# Side-chain swaps in a minibinder against a TerB family protein

The target was a TerB family tellurite resistance protein from a Saprospiraceae bacterium.

Target sequence: MSNVFRSIKDSEYQQILDAVPLIAILIGAADDHFDPVEKEWAKKIVHIRTFAHDIDLKPIYQDLEPEFEKRLNALWKELPKTSAERNKNISSRLSGLNVIFPKLHPRIASGIYEGLLDYAEQIAKASGGFMRMLSVSQEENEWIGLPMLDPVFFEDEEE

Starting binder sequence: SEKPIEEMTKEEKQELHARRRAERKARNPESVLIKQMHDVVAQDLPSPVVDRLWELLEELYKAESAGDLARMRAILAEAEELARRAQ

Modelled complex:
Amino acid sequence: MSNVFRSIKDSEYQQILDAVPLIAILIGAADDHFDPVEKEWAKKIVHIRTFAHDIDLKPIYQDLEPEFEKRLNALWKELPKTSAERNKNISSRLSGLNVIFPKLHPRIASGIYEGLLDYAEQIAKASGGFMRMLSVSQEENEWIGLPMLDPVFFEDEEE
Amino acid sequence: SEKPIEEMTKEEKQELHARRRAERKARNPESVLIKQMHDVVAQDLPSPVVDRLWELLEELYKAESAGDLARMRAILAEAEELARRAQ
């Protein structure tokens, strides 16, 4: 766990890590089915983030990547099987971040929040596999904005 | 809107944040290039082409981390040509 997270508990850091596979399920799964192609897409995006993201934020993805597939599968197994119940459960879990983000430096919290928004959009726009699943719906469209999260603002002073 | 953020409803904050985020991304050359690359990778193309596009996307992110805008542009151009030829 990177030094920028010393202000939060290990369990709270794990909630930040778990947000990523939870969003993959929230946006990428339909009813009781989570296509292996969607899972592979979700994994590839996490992998890319281990080296393409902000130097302060990429450790999150470096810590997540080795366990991502195992964590994704474990969460999929324990979550409710209907989309309605599952999305409510995921929404409740993700809303826990609203208590965690204020404990972090605003720049770090904003970066994590924006990264989660980007991730949701990337899952929704996934290549041929995601489009073939016809997973874009009013419910999935509603969730892409991560409405359960309080927006995190941070002014960038760089021009 | 002119009202302070602390006086906004959650919905108003969400709309404001989304607008500012979109504006920020539109003015950032690296963000524009990454969005364009994601659009290329999202195309329904043959597997060997898709595999190569994923390799180029990885290289694009490395170039972004290095602050190498010229390299990013070159990578996107290669990806666009590859996708165009595969259609």
């Amino acid at each position: 766990m990177s030094n920028v997270f010393r202000s939060i508990k290990d369990s709270e850091y794990q909630q930040i890590l778990d947000a990523v596979p939870l969003i993959a399920i929230l946006i990428g799964a339909a009813d009781d089915h989570f296509d292996p192609v969607e899972k592979e897409w979700a994994k590839k995006i996490v992998h890319i983030r281990t080296f393409a993201h902000d130097i302060d934020l990429k450790p999150i993805y470096q810590d997540l990547e080795p366990e991502f597939e195992k964590r994704l599968n474990a969460l999929w197994k324990e979550l409710p099987k209907t989309s309605a119940e599952r999305n409510k459960n995921i929404s409740s879990r993700l809303s826990g971040l609203n208590v965690i983000f204020p404990k972090l430096h605003p720049r770090i919290a904003s970066g994590i929040y924006e990264g989660l928004l980007d991730y949701a959009e990337q899952i929704a726009k996934a290549s041929g596999g995601f489009m073939r699943m016809l997973s874009v719906s009013q419910e999935e469209n509603e969730w892409i904005g991560l409405p359960m999260l309080d927006p995190v603002f941070f002014e960038d002073e760089e021009e | 809107s002119e009202k302070p953020i602390e006086e906004m409803t959650k919905e108003e904050k969400q709309e404001l944040h989304a607008r500012r985020r979109a504006e920020r991304k539109a003015r950032n050359p690296e963000s524009v290039l990454i969005k364009q690359m994601h659009d290329v990778v999202a195309q329904d193309l043959p597997s060997p082409v898709v595999d190569r596009l994923w390799e180029l996307l990885e290289e694009l992110y490395k170039a972004e981390s290095a602050g190498d805008l010229a390299r990013m542009r070159a990578i996107l151009a290669e990806a666009e040509e590859l996708a165009r030829r595969a259609q």

All structures and binding effects described here were computed, not measured.

## K10N

K10N probably made no difference to predicted binding. In helix 1 of the binder, Lys10 had formed a salt bridge with target Asp150 and a hydrogen bond to the backbone of target Pro147. The shorter, neutral asparagine only grazed that loop, which suggested that these bonds contributed little. The starting design remained the reference, the best design so far and the parent of the next mutant.

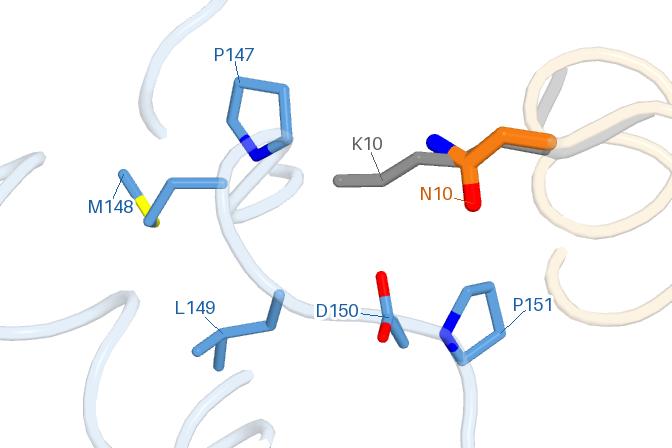
K10N beside target Pro147 and Asp150, with the old side chain gray, the new one orange and target residues blue. In every panel, a dashed line is a polar contact in that particular model; the text counts only contacts that most of the models share.

## E80Q

Mutant E80Q was annotated as affinity-preserving in the prediction. Neither glutamate nor glutamine at this helix 4 position kept any contact with the target. New salt bridges appeared elsewhere, including one from binder Glu58 to target Lys44, but brought no evident benefit, and the swap was not kept.

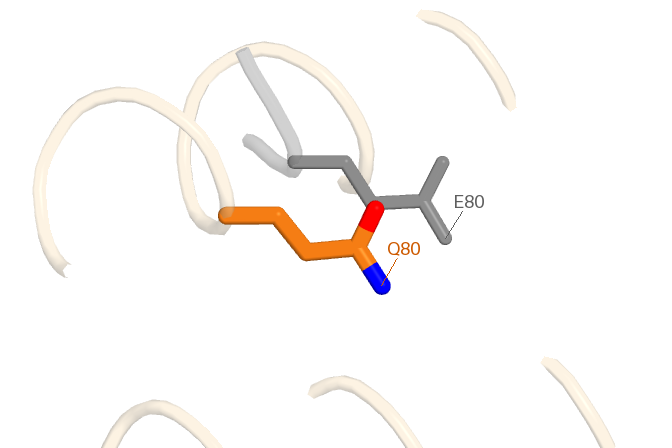
E80Q, with no target residue near enough to draw.

## E23R+S65A

E23R+S65A made predicted binding stronger. Binder position 23, in helix 1, had no lasting target contact before or after. In helix 3, Ser65 had hydrogen-bonded to the backbone of target Phe51. Ala65 instead packed against Phe51 and used its own backbone to hydrogen-bond with target His53, while the binder shifted its position.

A small nonpolar side chain may have let the helix settle against this part of the target, although neither swap was tested alone. This mutant became the reference.

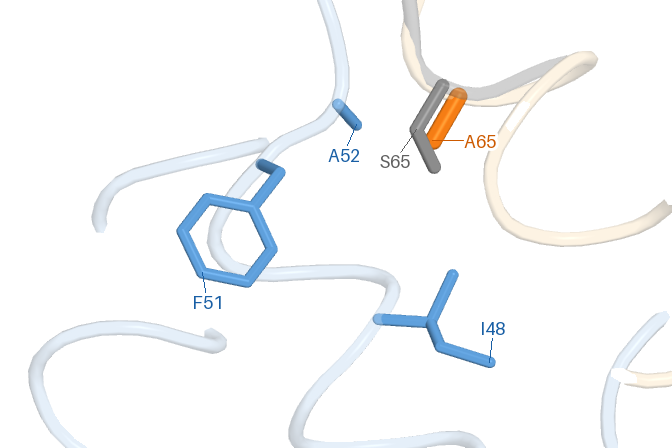
S65A near target Ile48, Phe51 and Ala52, with the old binder laid onto the new pose.

## K13D+E64D

K13D+E64D was predicted to impair binding severely. Binder Lys13, in helix 1, had lain against target Pro151 and Phe153, whereas aspartate scarcely reached Pro151. Position 64, in helix 3, only brushed target His53 in either form. The binder moved, and its Ile5 and Leu16 also lost contact with Phe153. Removing lysine's long hydrocarbon stem from a nonpolar patch was a plausible cause, though the pairing left this unproven. Both swaps were discarded.

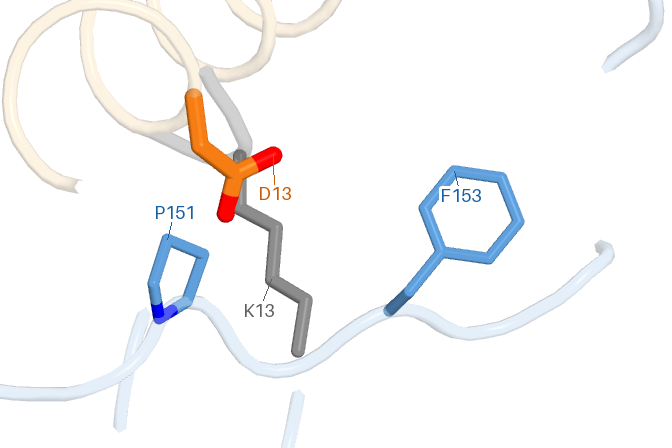
K13D beside target Pro151 and Phe153.

## H17Y

The prediction classed mutant H17Y as affinity-lowering. Binder His17, in helix 1, had packed against target Tyr113, Pro151 and Phe153 while hydrogen-bonding to Glu114 and the backbone of Val152. Tyrosine still lay against the target loop, but lost Tyr113 and both hydrogen bonds, and the binder shifted. The larger ring apparently could not reproduce histidine's combination of shape and polar atoms. His17 stayed.

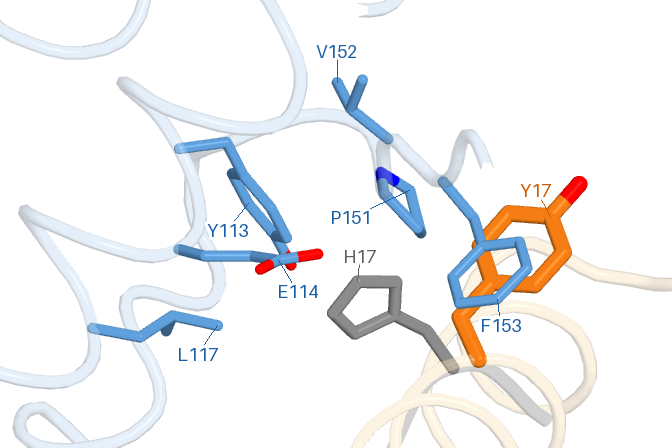
H17Y among target Tyr113, Glu114, Pro151, Val152 and Phe153.

## E64N

E64N left computed binding essentially unchanged. Binder Glu64 had made only glancing contact with target His53, and asparagine made no persistent contact. The negative charge seemed to matter little at this edge of the interface, and the reference stood.

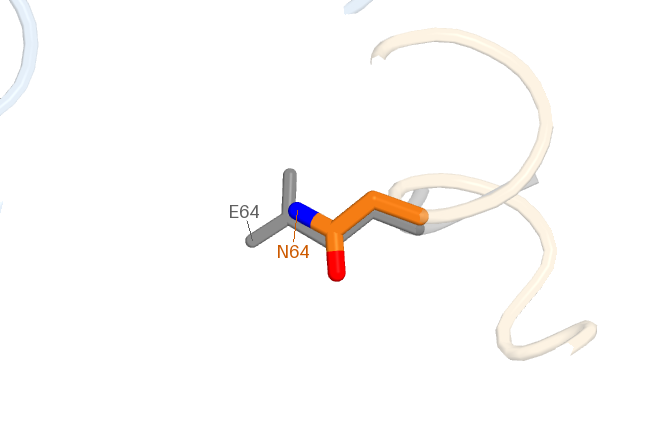
E64N, with no target residue close enough to show.

## R20V+K62L

R20V+K62L probably had no effect on modelled binding. In binder helix 1, Val20 gave up arginine's faint contacts with the target's tail. In helix 3, Leu62 packed against target Ile48 as lysine had, suggesting that hydrocarbon could serve there without a charge. The hydrogen bond from binder His17 to target Val152 disappeared at no apparent net cost. Neither swap was carried forward.

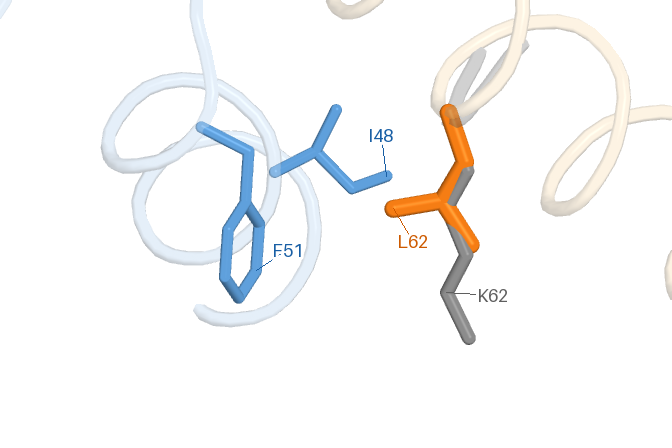
K62L beside target Ile48 and Phe51.

## H17E

Mutant H17E was annotated as lowering predicted affinity. Glutamate preserved the packing against target Tyr113, Pro151 and Phe153, but lost both of histidine's hydrogen bonds and placed a negative charge near target Glu114. Together with H17Y, this suggested that packing alone was insufficient and that the site favored a compact hydrogen-bond partner for Glu114. The reference kept His17.

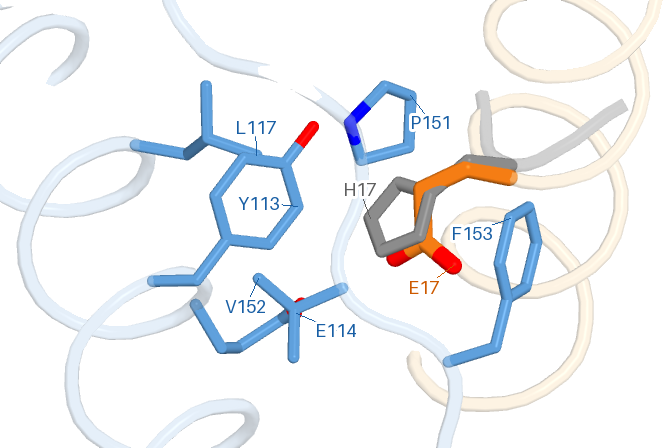
H17E among target Tyr113, Glu114, Pro151 and Phe153.

## K10L

K10L made predicted binding no different. Leucine surrendered the binder lysine's salt bridge to target Asp150 and its hydrogen bonds to the backbone of Pro147 and Met148, and hardly met the loop at all. Both a polar and a nonpolar replacement had now been tolerated, perhaps because water competed well for these polar groups. The swap was not adopted.

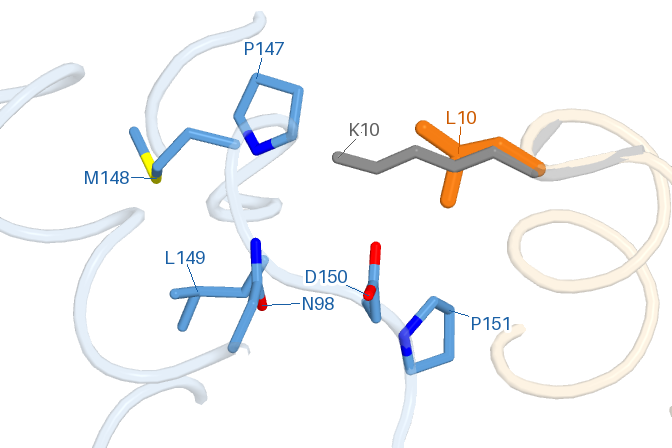
K10L beside the target loop from Pro147 to Pro151.

## H38F

H38F probably improved binding, according to the prediction. In binder helix 2, His38 had packed only against target Lys125. Phenylalanine kept that contact and also reached target Ile45, Ile48 and Gln122. The binder shifted, its Asp39 forming a salt bridge with Lys125 and its Val41 meeting target Trp41, while its Trp54 and Leu57 gave up some packing.

A nonpolar ring likely suited the two isoleucines better than a polar imidazole, which is costlier to remove from water. This mutant, carrying E23R+S65A as well, became the reference.

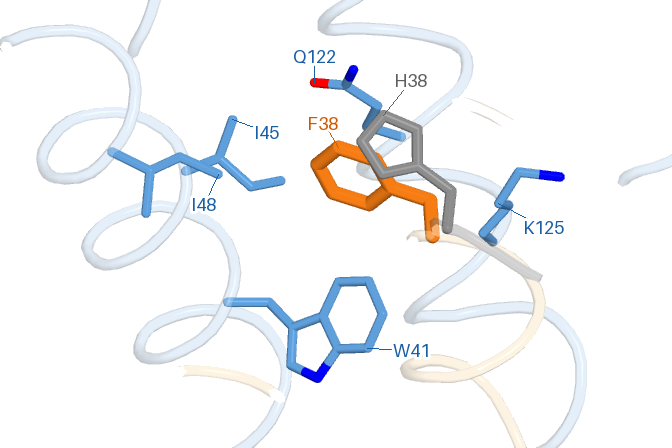
H38F near target Ile45, Ile48, Gln122 and Lys125, with the old binder laid onto the new pose.

## I5M+Q14L

Mutant I5M+Q14L was computed to be strongly affinity-lowering. In the binder's opening loop, Met5 rested on target Phe153 as isoleucine had. In helix 1, Leu14 still packed against target Pro151 but could not replace glutamine's hydrogen bond to the Pro147 backbone. Binder Lys13 also lost Pro151, and binder His17 lost its bond to target Val152. Gln14 may have helped align the helix with this loop, but an effect of Met5 could not be excluded. Both swaps were dropped.

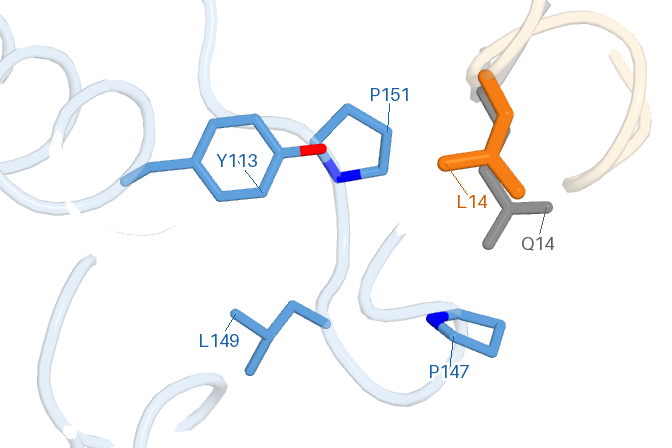
Q14L beside target Tyr113, Pro147, Leu149 and Pro151.

## D39Q+A42Y

D39Q+A42Y left predicted binding about the same. Both swaps lay in binder helix 2. Gln39 lost the salt bridge to target Lys125. Tyr42 kept alanine's contacts with target Trp41 and Lys125, added Gln122 and Ala126, and hydrogen-bonded to the Gln122 backbone. Binder Phe38, however, lost target Ile45. Gains and losses may have cancelled, and the reference was unchanged.

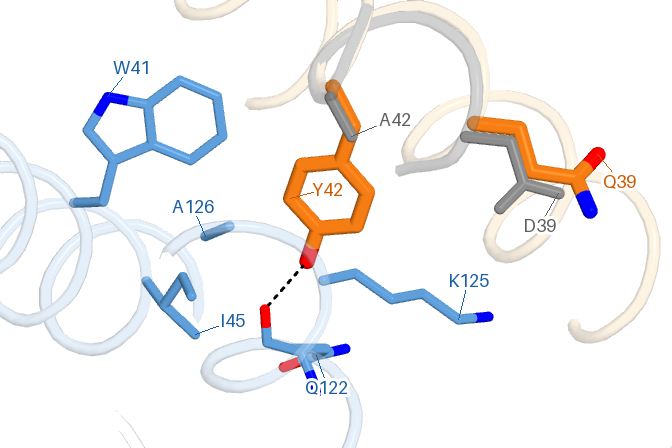
D39Q+A42Y near target Trp41, Gln122, Lys125 and Ala126.

## R21V

R21V was expected to impair binding greatly. From binder helix 1, Arg21 had laid its side chain against target Glu114 and Leu117 and formed salt bridges with Asp118 and Glu121. Valine retained only the Glu114 contact. As a single swap, this was good evidence that a long, positively charged side chain suited the acidic face of this target helix. Arg21 was retained.

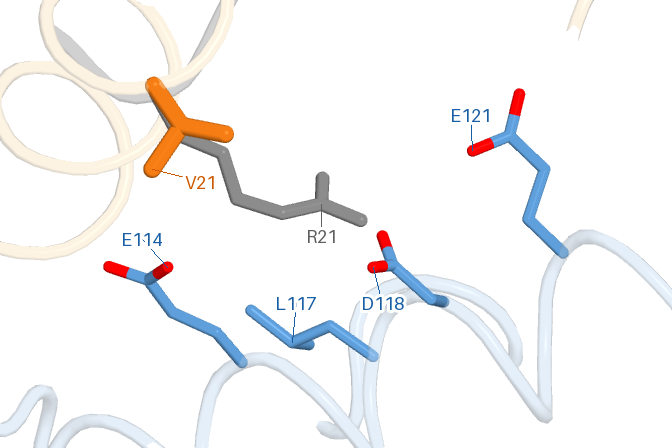
R21V opposite target Glu114, Leu117, Asp118 and Glu121.

## R24H+K62V

Mutant R24H+K62V was annotated as sharply lowering computed affinity. In binder helix 1, Arg24's salt bridge to target Glu114 gave way to histidine packing against and hydrogen-bonding to target Asp118. Binder Lys62 had rested on target Phe51, which the shorter valine hardly reached, and the binder shifted. Lost charge pairing, lost packing or both could have been responsible. The mutant was set aside.

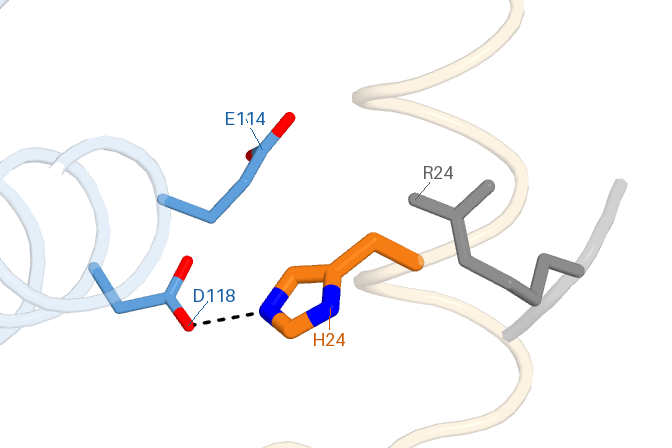
R24H near target Glu114 and Asp118, with the old binder laid onto the new pose.

## W54D+L57Y

W54D+L57Y made modelled binding weaker. In binder helix 3, Trp54 had covered target Trp41, Lys44 and Ile45, whereas aspartate contacted only Lys44, forming a salt bridge. Binder Tyr57 kept leucine's contact with target Ile48 and added a hydrogen bond to Gln122. The new polar bonds may not have repaid the loss of tryptophan's broad surface, though the swaps were not separated. Neither was kept.

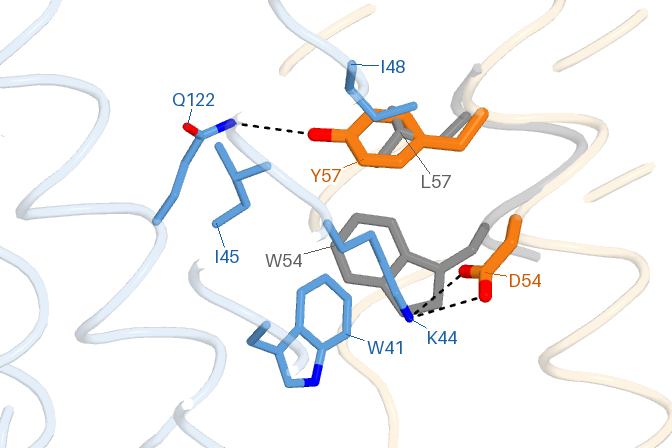
W54D+L57Y beside target Trp41, Lys44, Ile45, Ile48 and Gln122.

## K13Y+K62R

K13Y+K62R probably impaired binding, as modelled. Binder Tyr13 still packed against target Pro151 and Phe153, and binder Arg62 against target Phe51, so the direct contacts did not explain the result. Other contacts came and went, the losses including binder Ile5 with Phe153 and binder Trp54 with target Ile45. The reference kept both lysines.

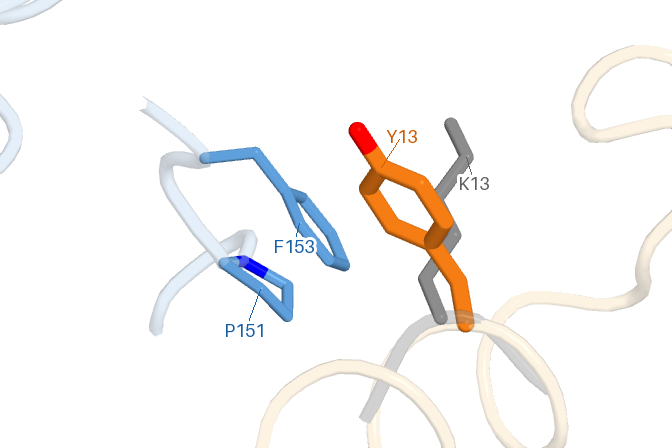
K13Y beside target Pro151 and Phe153.

## K13W+F38V

The prediction classed mutant K13W+F38V as strongly affinity-lowering. The binder could not be placed reliably on the target, so its new contacts were unknown. Tryptophan may have been too bulky for Lys13's place beside target Pro151 and Phe153, and valine too small to match Phe38's reach from target Ile45 to Lys125. Neither explanation was isolated, and the reference stood.

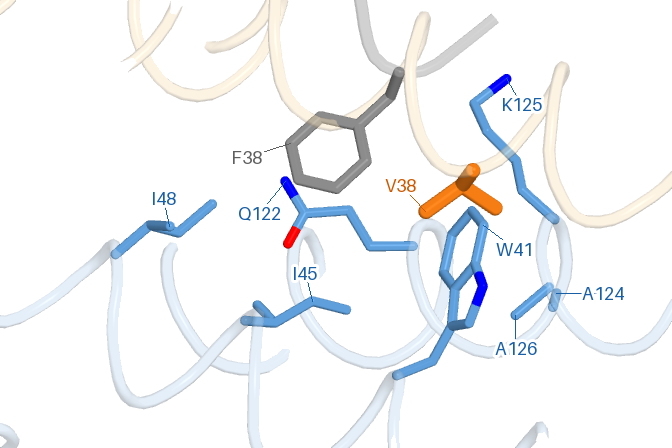
F38V near target Ile45, Ile48, Gln122 and Lys125, with the mutant laid onto the earlier design's pose.

## Y61M

Y61M made no appreciable difference to predicted binding. In binder helix 3, methionine packed against target Ile48 as tyrosine had, and binder Glu64 gained a hydrogen bond to target His53. A flexible nonpolar chain apparently served as well as a ring. The swap was not carried forward.

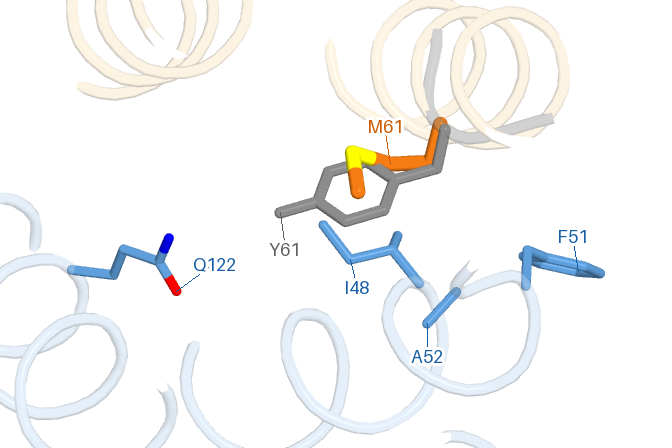
Y61M near target Ile48, Phe51 and Ala52.

## The final design and what the target favored

The best design was E23R+H38F+S65A, predicted to bind far better than the starting binder.

Final binder sequence: SEKPIEEMTKEEKQELHARRRARRKARNPESVLIKQMFDVVAQDLPSPVVDRLWELLEELYKAEAAGDLARMRAILAEAEELARRAQ

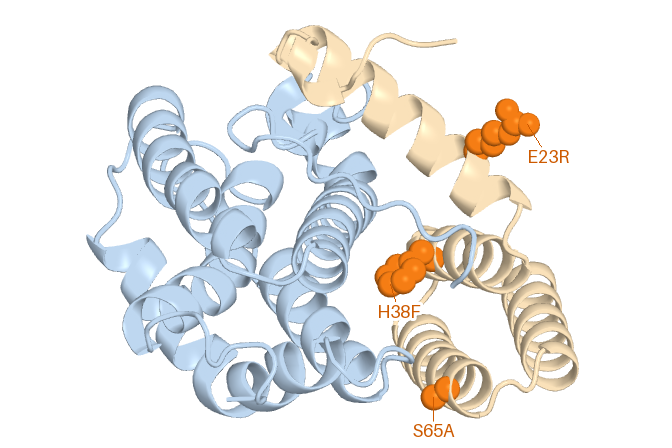
The final complex, with the target pale blue, the binder pale orange and the side chains changed by E23R+H38F+S65A as orange spheres.

Along binder helix 1, the predictions favored long, positive side chains facing target Glu114, Asp118 and Glu121. Binder Arg21 had the clearest support, with Arg24 and Lys25 adding salt bridges. Binder position 17 favored histidine, which combined packing with hydrogen bonding. Binder Ile5, Lys13, Gln14 and Leu16 lined the target loop around Pro151 and Phe153, although the case for keeping Lys13 and Gln14, like that for Arg24, rested on double mutants.

Along binder helices 2 and 3, the predictions favored nonpolar cover for target Trp41, Ile45, Ile48 and Phe51. This meant phenylalanine at binder position 38 and, less certainly, tryptophan at 54 and alanine at 65. Binder positions 10, 61 and 80 tolerated the swaps tried, and position 64 accepted asparagine.

The predictions argued against a short, neutral residue at binder position 21 and against tyrosine or glutamate at 17. More tentatively, they disfavored acidic or aromatic residues at 13 and small replacements for the rings at 38 and 54. An added hydrogen bond or salt bridge was no guarantee of stronger predicted binding.